Antibody design against the Bacillales alkaline-shock protein

The site on this Bacillales alkaline-shock protein posed a mixed chemical problem. A helix, strands and loops placed nonpolar side chains beside charged and polar ones, so an antibody Fv had to cover greasy surface without stranding hydrogen-bonding groups. All structures and outcomes here came from computation, not experiment.

Target sequence: MADNIGEIRIADNVVAVVAGVAVEEVSDVSVRSGGLYQDLAKKIQGGMKGINVSILDGRVTIDLRISVRYGVPIHHACNTLQKKVKETVEHITGLFVEAINVRVDTIEL

Starting Fv: VH: QVQLVQSGAEVKKPGASVKVSCKASGYTGNIILDHWVRQAPGQGLEWMGTILYSDGKTNYAQKFQGRVSMTRDTSTSTVYMELSSLRYEDTAVYYCARLELDVEIGKHSNPYRDYIYWGQGTLVTVSS VL: QSVLTQPASVSGSPGQSITISCTGTSSEFGNLDDVSWYQQHPGKAPKLMIYEVSKRASGVSSRFSGSKSGNTASLTISGLQAEDEADYYCFSSRDVVVLVFGGGTKLTVL

Predicted structure:
């Protein structure tokens, strides 16, 4: 039983960075705003654009806003992304990912 | 409630060009793809191409590549289709069809909607 | 490059049920998870009837239903009425930047 004396808190932006790495490993999708490496200062200050994380009682919800490449079945690409992000975040952080919510913001033509 | 109003009917000679406009009112989706579809008399629906409203990038059917140009003017909420080097076989009703896409996939819901709103059609007749 | 095949025509009598098929002609269209059906009366723009294989569009009669099996989607119209006489198109949007229509089926109500 964890108590308040030694509780370790994983910051939302750390989980977001881990999720972002996972997104980059999935072909045919990208996080909406300009890639994960374009603006390091923004990543440090507020986490990753297009990735929102909430953590409640060790349960993680991740909201992703993505672009999908032309010619790709959107549902299949989104499901592949969900699996990869869940697996990677759970493996690295040890947290339970309760939900991965994917919103497609645009299509890359 | 999206409404699409197209420009009026046109009569053109072979070799000419036609530019059809499609003015939209309303917006309900995250992604807007404006398609153009034509229908020759007594024939089925034939897809011509698509323009992504947000950035103006296009994807044309191979049959029309080189003769079709699709553009949009965001200040007037209008999309255009221009077909050049007209032939008698280009006589058809031309429809704009707006696909509004709202894709959210999550734990508790999987709404995947593609709403297609159609303009009233524009008859283009190619005649000598 | 049409990959969706429909019969050219079907017919039925008032009160009967009829079914219109839509078959994918390649493996990339063998699983028609996003099939829509459109009704078109002469001189009118197409009207959405069924989306996502089996979901009725708002205001569409429960007499219209959709299903699929393998690479074939089906539109079924029960209790056939005179106003159902129209052309019917299946449509697939696996990639929403390209609209793929079947060749259309003319339904005649005798």
């Amino acid at each position: 039983m964890a108590d308040n004396i030694g509780e370790i808190r994983i910051a939302d932006n750390v989980v977001a960075v881990v999720a972002g790495v996972a997104v980059e490993e999935v072909s045919d999708v990208s996080v909406r705003s300009g890639g994960l490496y374009q603006d390091l200062a923004k990543k440090i200050q507020g986490g990753m654009k297009g990735i929102n994380v909430s953590i409640l009682d060790g349960r993680v919800t991740i909201d992703l806003r993505i672009s999908v490449r032309y010619g790709v079945p959107i549902h299949h690409a989104c499901n592949t992304l969900q699996k990869k992000v869940k697996e990677t975040v759970e493996h690295i952080t040890g947290l339970f990912v309760e939900a991965i919510n994917v919103r497609v913001d645009t299509i890359e033509l | 409630q999206v409404q699409l109003v197209q420009s009026g009917a046109e009569v053109k000679k072979p070799g000419a060009s036609v530019k059809v406009s499609c003015k939209a009112s309303g917006y309900t989706g995250n992604i807007i793809l404006d398609h153009w579809v034509r229908q020759a008399p007594g024939q089925g629906l034939e897809w011509m191409g698509t323009i992504l409203y947000s950035d103006g990038k296009t994807n044309y059917a191979q049959k029309f590549q080189g003769r079709v140009s699709m553009t949009r003017d965001t200040s007037t909420s209008t999309v255009y289709m221009e077909l050049s080097s007209l032939r008698y076989e280009d006589t058809a009703v031309y429809y704009c069809a707006r696909l509004e896409l709202d894709v959210e996939i999550g734990k508790h819901s999987n709404p995947y909607r593609d709403y297609i709103y159609w303009g009233q059609g524009t008859l283009v007749t190619v005649s000598s | 490059q049409s990959v969706l095949t429909q019969p050219a025509s079907v017919s039925g009598s008032p009160g009967q049920s009829i079914t219109i098929s839509c078959t994918g002609t390649s493996s990339e269209f063998g699983n028609l998870d996003d099939v829509s059906w459109y009704q078109q009366h002469p001189g009118k723009a197409p009207k959405l009837m069924i989306y996502e294989v089996s979901k009725r569009a708002s205001g569409v009669s429960s007499r219209f239903s959709g299903s699929k099996s393998g690479n074939t989607a089906s539109l079924t119209i029960s209790g056939l009425q005179a106003e159902d006489e129209a052309d019917y198109y299946c449509f697939s949007s696996r990639d929403v930047v390209v609209l793929v229509f079947g060749g259309g089926t003319k339904l005649t109500v005798l």

Numbering ran sequentially along each chain, not by an antibody scheme. Initially, heavy-chain CDR-H3 lay along the target strand around V102 and V104, CDR-H2 met target Y70 and L109, and light-chain CDR-L3 reached target G71 and I74. Each trial was compared with the incumbent, the best design up to then.

Trial 1. Annotation for L to S at heavy-chain position 52: predicted affinity-reducing. This CDR-H2 leucine had rested against target L109, and the variant could not be placed reliably. Small, polar serine probably could not replace that nonpolar contact.

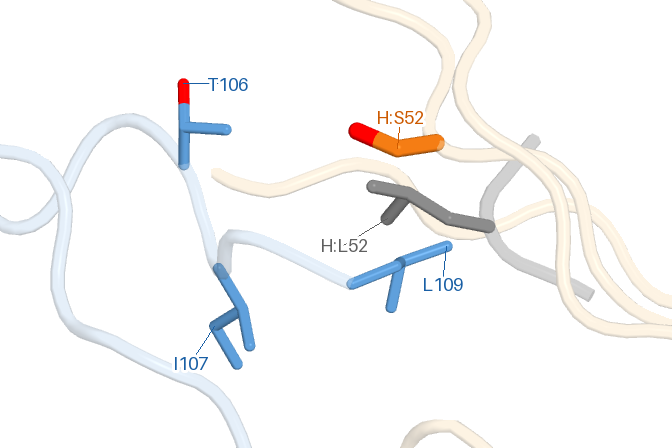
The L to S swap at heavy-chain position 52 near target T106, I107 and L109, with the old side chain gray, the new orange and the target blue. Only one of the repeated predictions is pictured each time, with dashes for its possible hydrogen bonds; only those that persist from model to model count as bonds in the text.

Trial 2. With K to E at heavy-chain position 57 and V to I at light-chain position 97, the variant seemed, by prediction, to bind less strongly than the incumbent. Both original residues had touched target L109, and the valine also met target Y70. Without a dependable pose, neither the charge reversal nor the added bulk could be singled out.

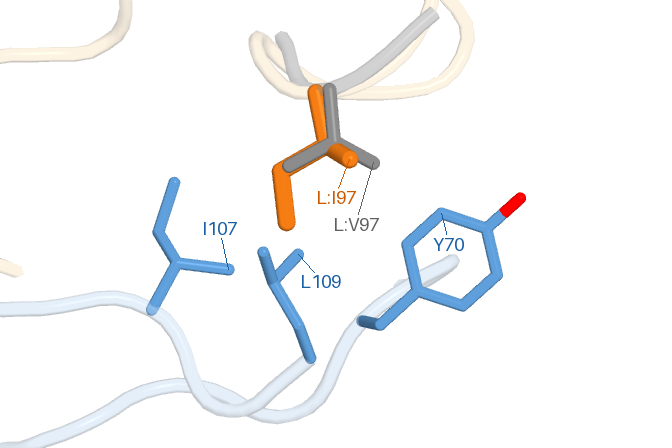
V to I at light-chain position 97, overlaid on the earlier pose near target Y70, I107 and L109.

Trial 3. The variant with I to R at heavy-chain position 105 and V to M at light-chain position 96 was a weaker predicted binder than the incumbent. The isoleucine had packed against target H75 and C78, and the valine against target I74 and I107. The new arrangement was uncertain. A long, charged arginine may have suited the helix face poorly, but methionine could also have been responsible.

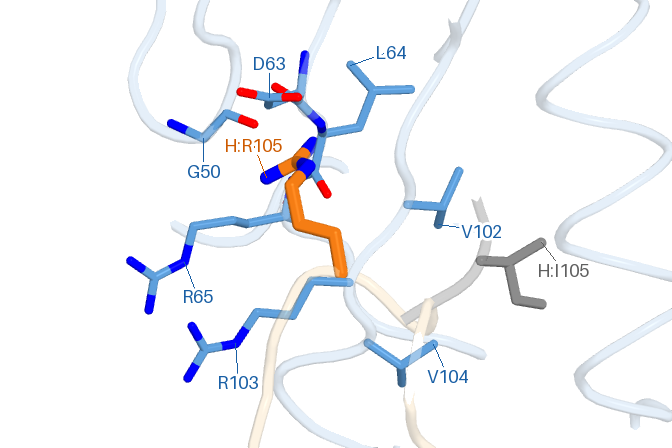
I to R at heavy-chain position 105, overlaid on the earlier pose near target R65, V102 and V104.

Trial 4. Annotation for N to R at heavy-chain position 30, Y to R at heavy-chain position 112 and V to I at light-chain position 97: predicted affinity-reducing. The asparagine had grazed target R103 and D105, the tyrosine had leaned on target H75, and the valine on target Y70 and L109. No trustworthy pose showed whether added positive charge or the larger isoleucine mattered.

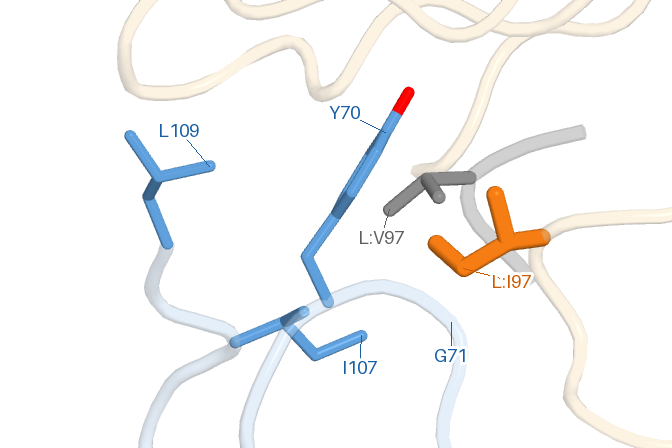
V to I at light-chain position 97 near target Y70, G71, I107 and L109.

Trial 5. With I to Y at heavy-chain position 105 and E to G at light-chain position 28, the variant appeared to bind more strongly than the incumbent in the model. Tyrosine kept the packing on target H75 and C78 and the backbone pairing with target V102, but the hydrogen bond to target Q82 went, as did heavy-chain K107's packing on target E98. Neither residue at light-chain position 28 made steady contact. The contacts did not explain the gain. Both swaps were carried forward.

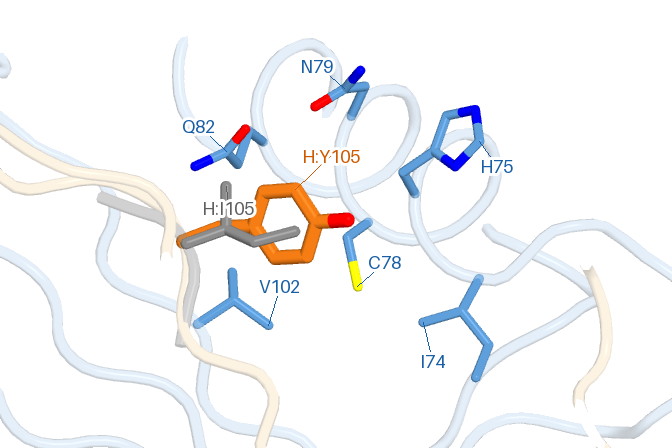
I to Y at heavy-chain position 105 near target H75, C78, Q82 and V102.

Trial 6. The variant with L to I at position 52, L to F at position 101 and Y to F at position 105, all heavy-chain, was a much weaker predicted binder than the incumbent. The old residues had respectively touched target L109, brushed target I74 and I107, and packed on target H75 and C78. The variant lacked a reliable pose. All the replacements were nonpolar, suggesting that hydrophobicity alone was insufficient.

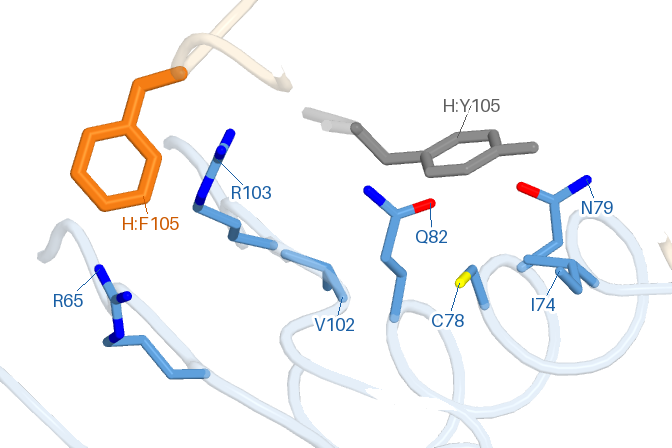
Y to F at heavy-chain position 105, overlaid on the earlier pose near target C78, N79 and Q82.

Trial 7. Annotation for Y to I at heavy-chain position 105, R to P at light-chain position 94 and V to G at light-chain position 96: predicted affinity-enhancing. The restored isoleucine kept tyrosine's contacts. Proline gave up arginine's packing and hydrogen bond with target H75, stayed against target P73, and gained a backbone hydrogen bond with target I74. Glycine lost valine's contacts with target I74 and I107, while light-chain F29 reached target G71. Rigid proline and flexible glycine may have reshaped CDR-L3, though no swap was isolated. All three were kept.

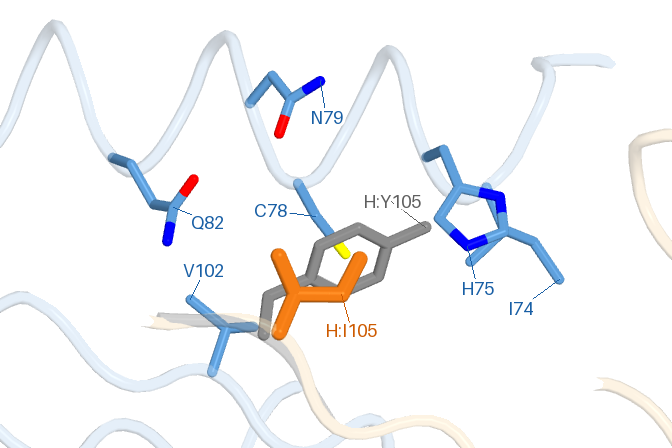
Y to I at heavy-chain position 105 near target H75, C78, Q82 and V102.

Trial 8. The I to P variant at heavy-chain position 51 seemed, by prediction, to bind far less strongly than the incumbent. The isoleucine had only skimmed target L109, and no convincing pose emerged. Proline lacks a backbone NH and may have distorted CDR-H2 beside heavy-chain L52.

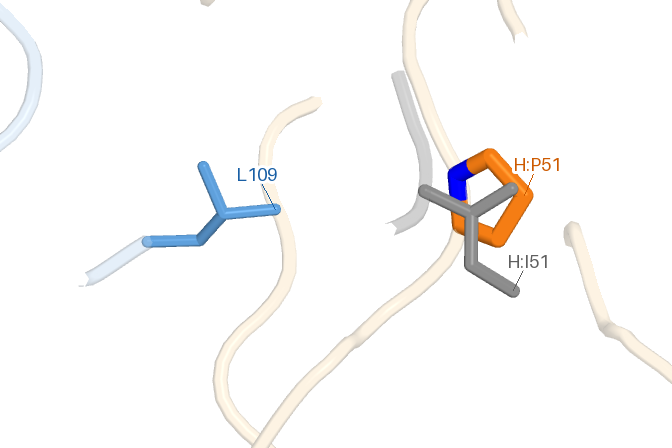
I to P at heavy-chain position 51, overlaid on the earlier pose near target L109.

Trial 9. The T to N variant at heavy-chain position 58 was a much weaker predicted binder than the incumbent. Threonine's marginal contact with target L109 did not explain this, and the variant's placement was unresolved. The branched side chain may have supported the local CDR-H2 structure.

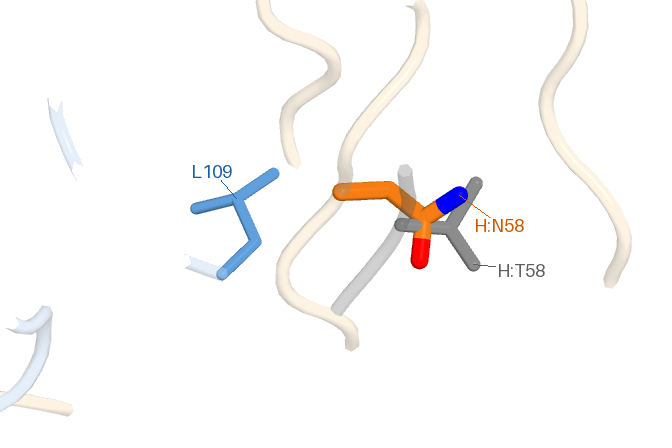
T to N at heavy-chain position 58, overlaid on the earlier pose near target L109.

Trial 10. Annotation for L to D at heavy-chain position 52: predicted strongly affinity-reducing. Leucine had packed against target L109, whereas aspartate hardly reached it, although light-chain D95 gained contact with target G71. Like serine earlier, a short polar residue seemed a poor partner for the target's leucine.

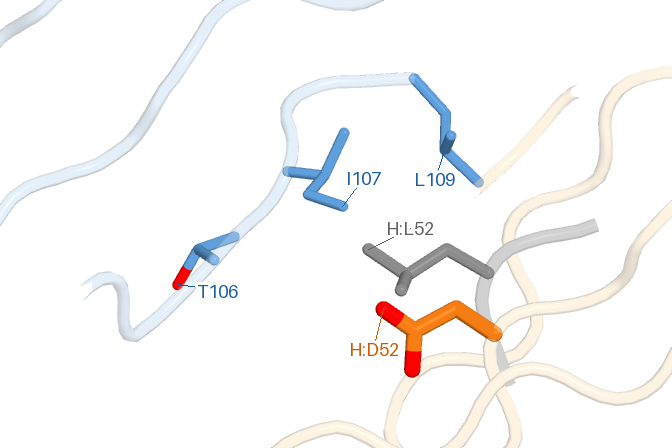
L to D at heavy-chain position 52 near target T106, I107 and L109.

Trial 11. The L to K variant at heavy-chain position 101 appeared to bind far less strongly than the incumbent in the model. This CDR-H3 leucine had lain at the fringe of target I74 and I107, and the variant had no dependable pose. Charge beside that greasy patch may have been costly, or the loop may have needed leucine's shape.

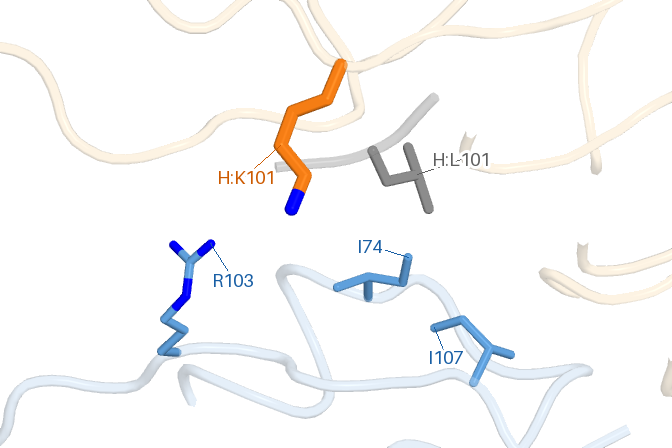
L to K at heavy-chain position 101, overlaid on the earlier pose near target I74, R103 and I107.

Trial 12. The variant with V to T at position 103, K to Y at position 107 and P to I at position 111, all heavy-chain, was a much weaker predicted binder than the incumbent. Valine had packed and paired backbones with target V104, lysine had formed a salt bridge with target E98, and proline had made no steady contact. The new pose was uncertain, leaving added polarity, lost charge and a loosened loop as possible causes.

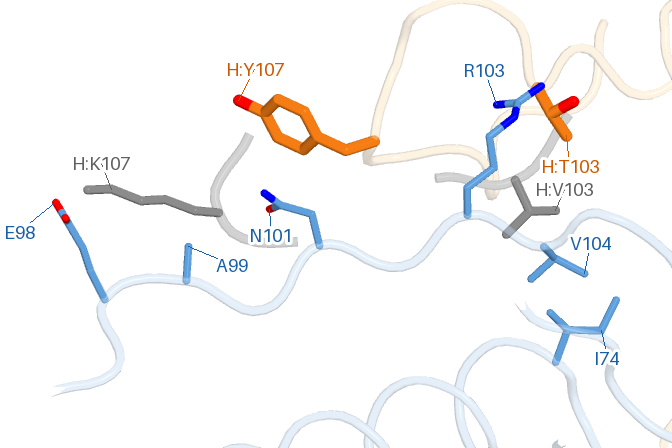
V to T and K to Y at heavy-chain positions 103 and 107, overlaid on the earlier pose near target E98, N101 and V104.

Trial 13. Annotation for E to Y at heavy-chain position 104: predicted affinity-enhancing. Glutamate had packed against target R103 and formed a salt bridge with it. Tyrosine gave up the bridge but lay against both target N101 and R103. Broader coverage of the strand by the ring plausibly outweighed the lost charge pair. The swap was kept.

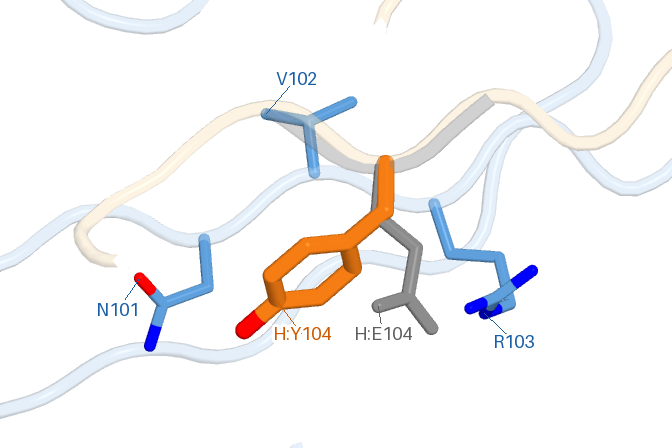
E to Y at heavy-chain position 104 near target N101, V102 and R103.

Trial 14. With T to L at heavy-chain position 50 and D to L at light-chain position 95, the variant seemed, by prediction, to bind less strongly than the incumbent. Threonine had grazed target L109, whereas its replacement packed on target Y70 and L109. The light-chain leucine spread over target G71, V72 and P73 but lost aspartate's hydrogen bond to the G71 backbone. Hydrogen bonds from heavy-chain N59 to target Y70 and light-chain P94 to target I74 also disappeared. Extra packing apparently did not repay these losses.

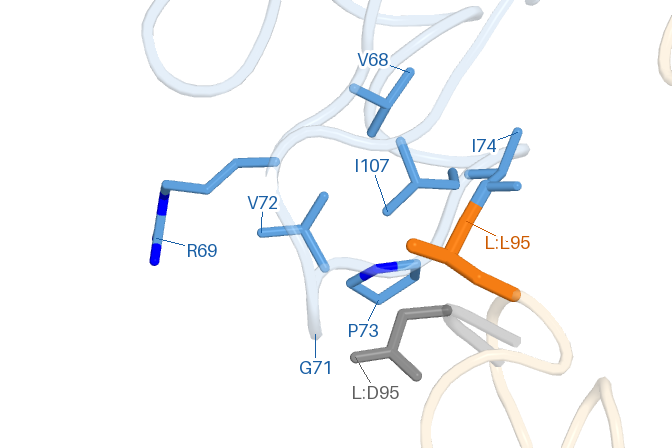
D to L at light-chain position 95 near target G71, V72 and P73.

Trial 15. The variant with L to W at position 101 and I to N at position 105, both heavy-chain, was a much weaker predicted binder than the incumbent. Leucine had brushed target I74, and isoleucine had packed on target H75 and C78. With no reliable pose, crowding by tryptophan and lost nonpolar contact with asparagine both remained plausible.

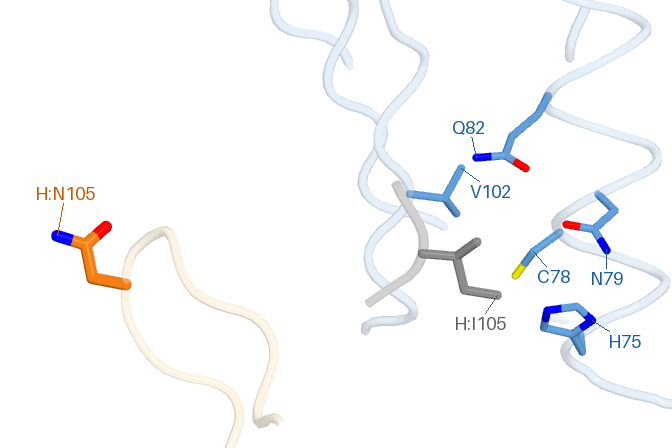
I to N at heavy-chain position 105, overlaid on the earlier pose near target H75, C78 and Q82.

Trial 16. Annotation for Y to G at position 104 and P to I at position 111, both heavy-chain: predicted strongly affinity-reducing. Tyrosine had covered target N101 and R103, and proline by then touched target H75. The variant could not be placed with confidence. Removing the ring and freeing the backbone could each have contributed.

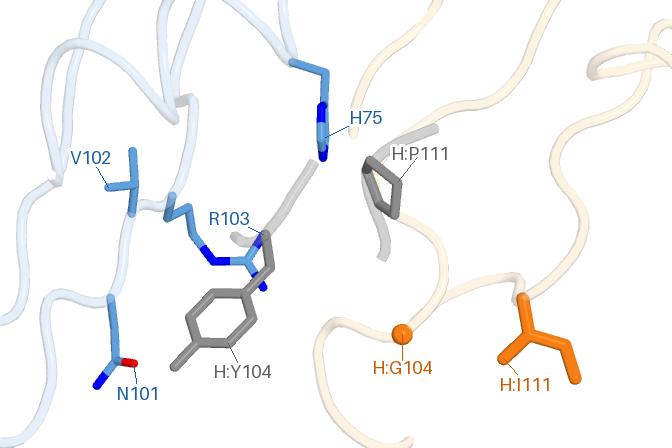
Y to G and P to I at heavy-chain positions 104 and 111, overlaid on the earlier pose near target H75, N101 and R103.

The best design came from trial 13. It carried E to Y at heavy-chain position 104, with E to G, R to P and V to G at light-chain positions 28, 94 and 96. It was predicted to bind far better than the start, with moderate confidence in its interface.

Final Fv: VH: QVQLVQSGAEVKKPGASVKVSCKASGYTGNIILDHWVRQAPGQGLEWMGTILYSDGKTNYAQKFQGRVSMTRDTSTSTVYMELSSLRYEDTAVYYCARLELDVYIGKHSNPYRDYIYWGQGTLVTVSS VL: QSVLTQPASVSGSPGQSITISCTGTSSGFGNLDDVSWYQQHPGKAPKLMIYEVSKRASGVSSRFSGSKSGNTASLTISGLQAEDEADYYCFSSPDGVVLVFGGGTKLTVL

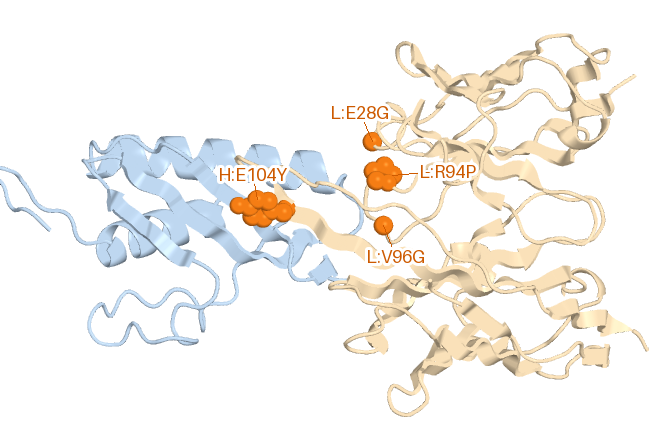
The final complex, with the target pale blue, the binder pale orange and side chains differing from the start as orange spheres.

Along the target strand, the predictions favored backbone pairing by nonpolar heavy-chain V103 and I105, with an aromatic at position 104 over target N101 and R103. Heavy-chain D102 supplied a salt bridge to target R103, and heavy-chain I31 covered target V104 to T106. Against target H75 and C78, the improved designs had isoleucine or tyrosine at heavy-chain position 105.

At the target loops, the predictions favored nonpolar heavy-chain L52 and light-chain V97 against target L109, with hydrogen bonds from heavy-chain N59, light-chain D95 and the light-chain P94 backbone to target Y70, G71 and I74, respectively. They disfavored short polar residues at heavy-chain position 52, lysine at heavy-chain position 101, and trading those hydrogen bonds for bulk. Heavy-chain I51 and T58 seemed best left alone despite their minimal contact.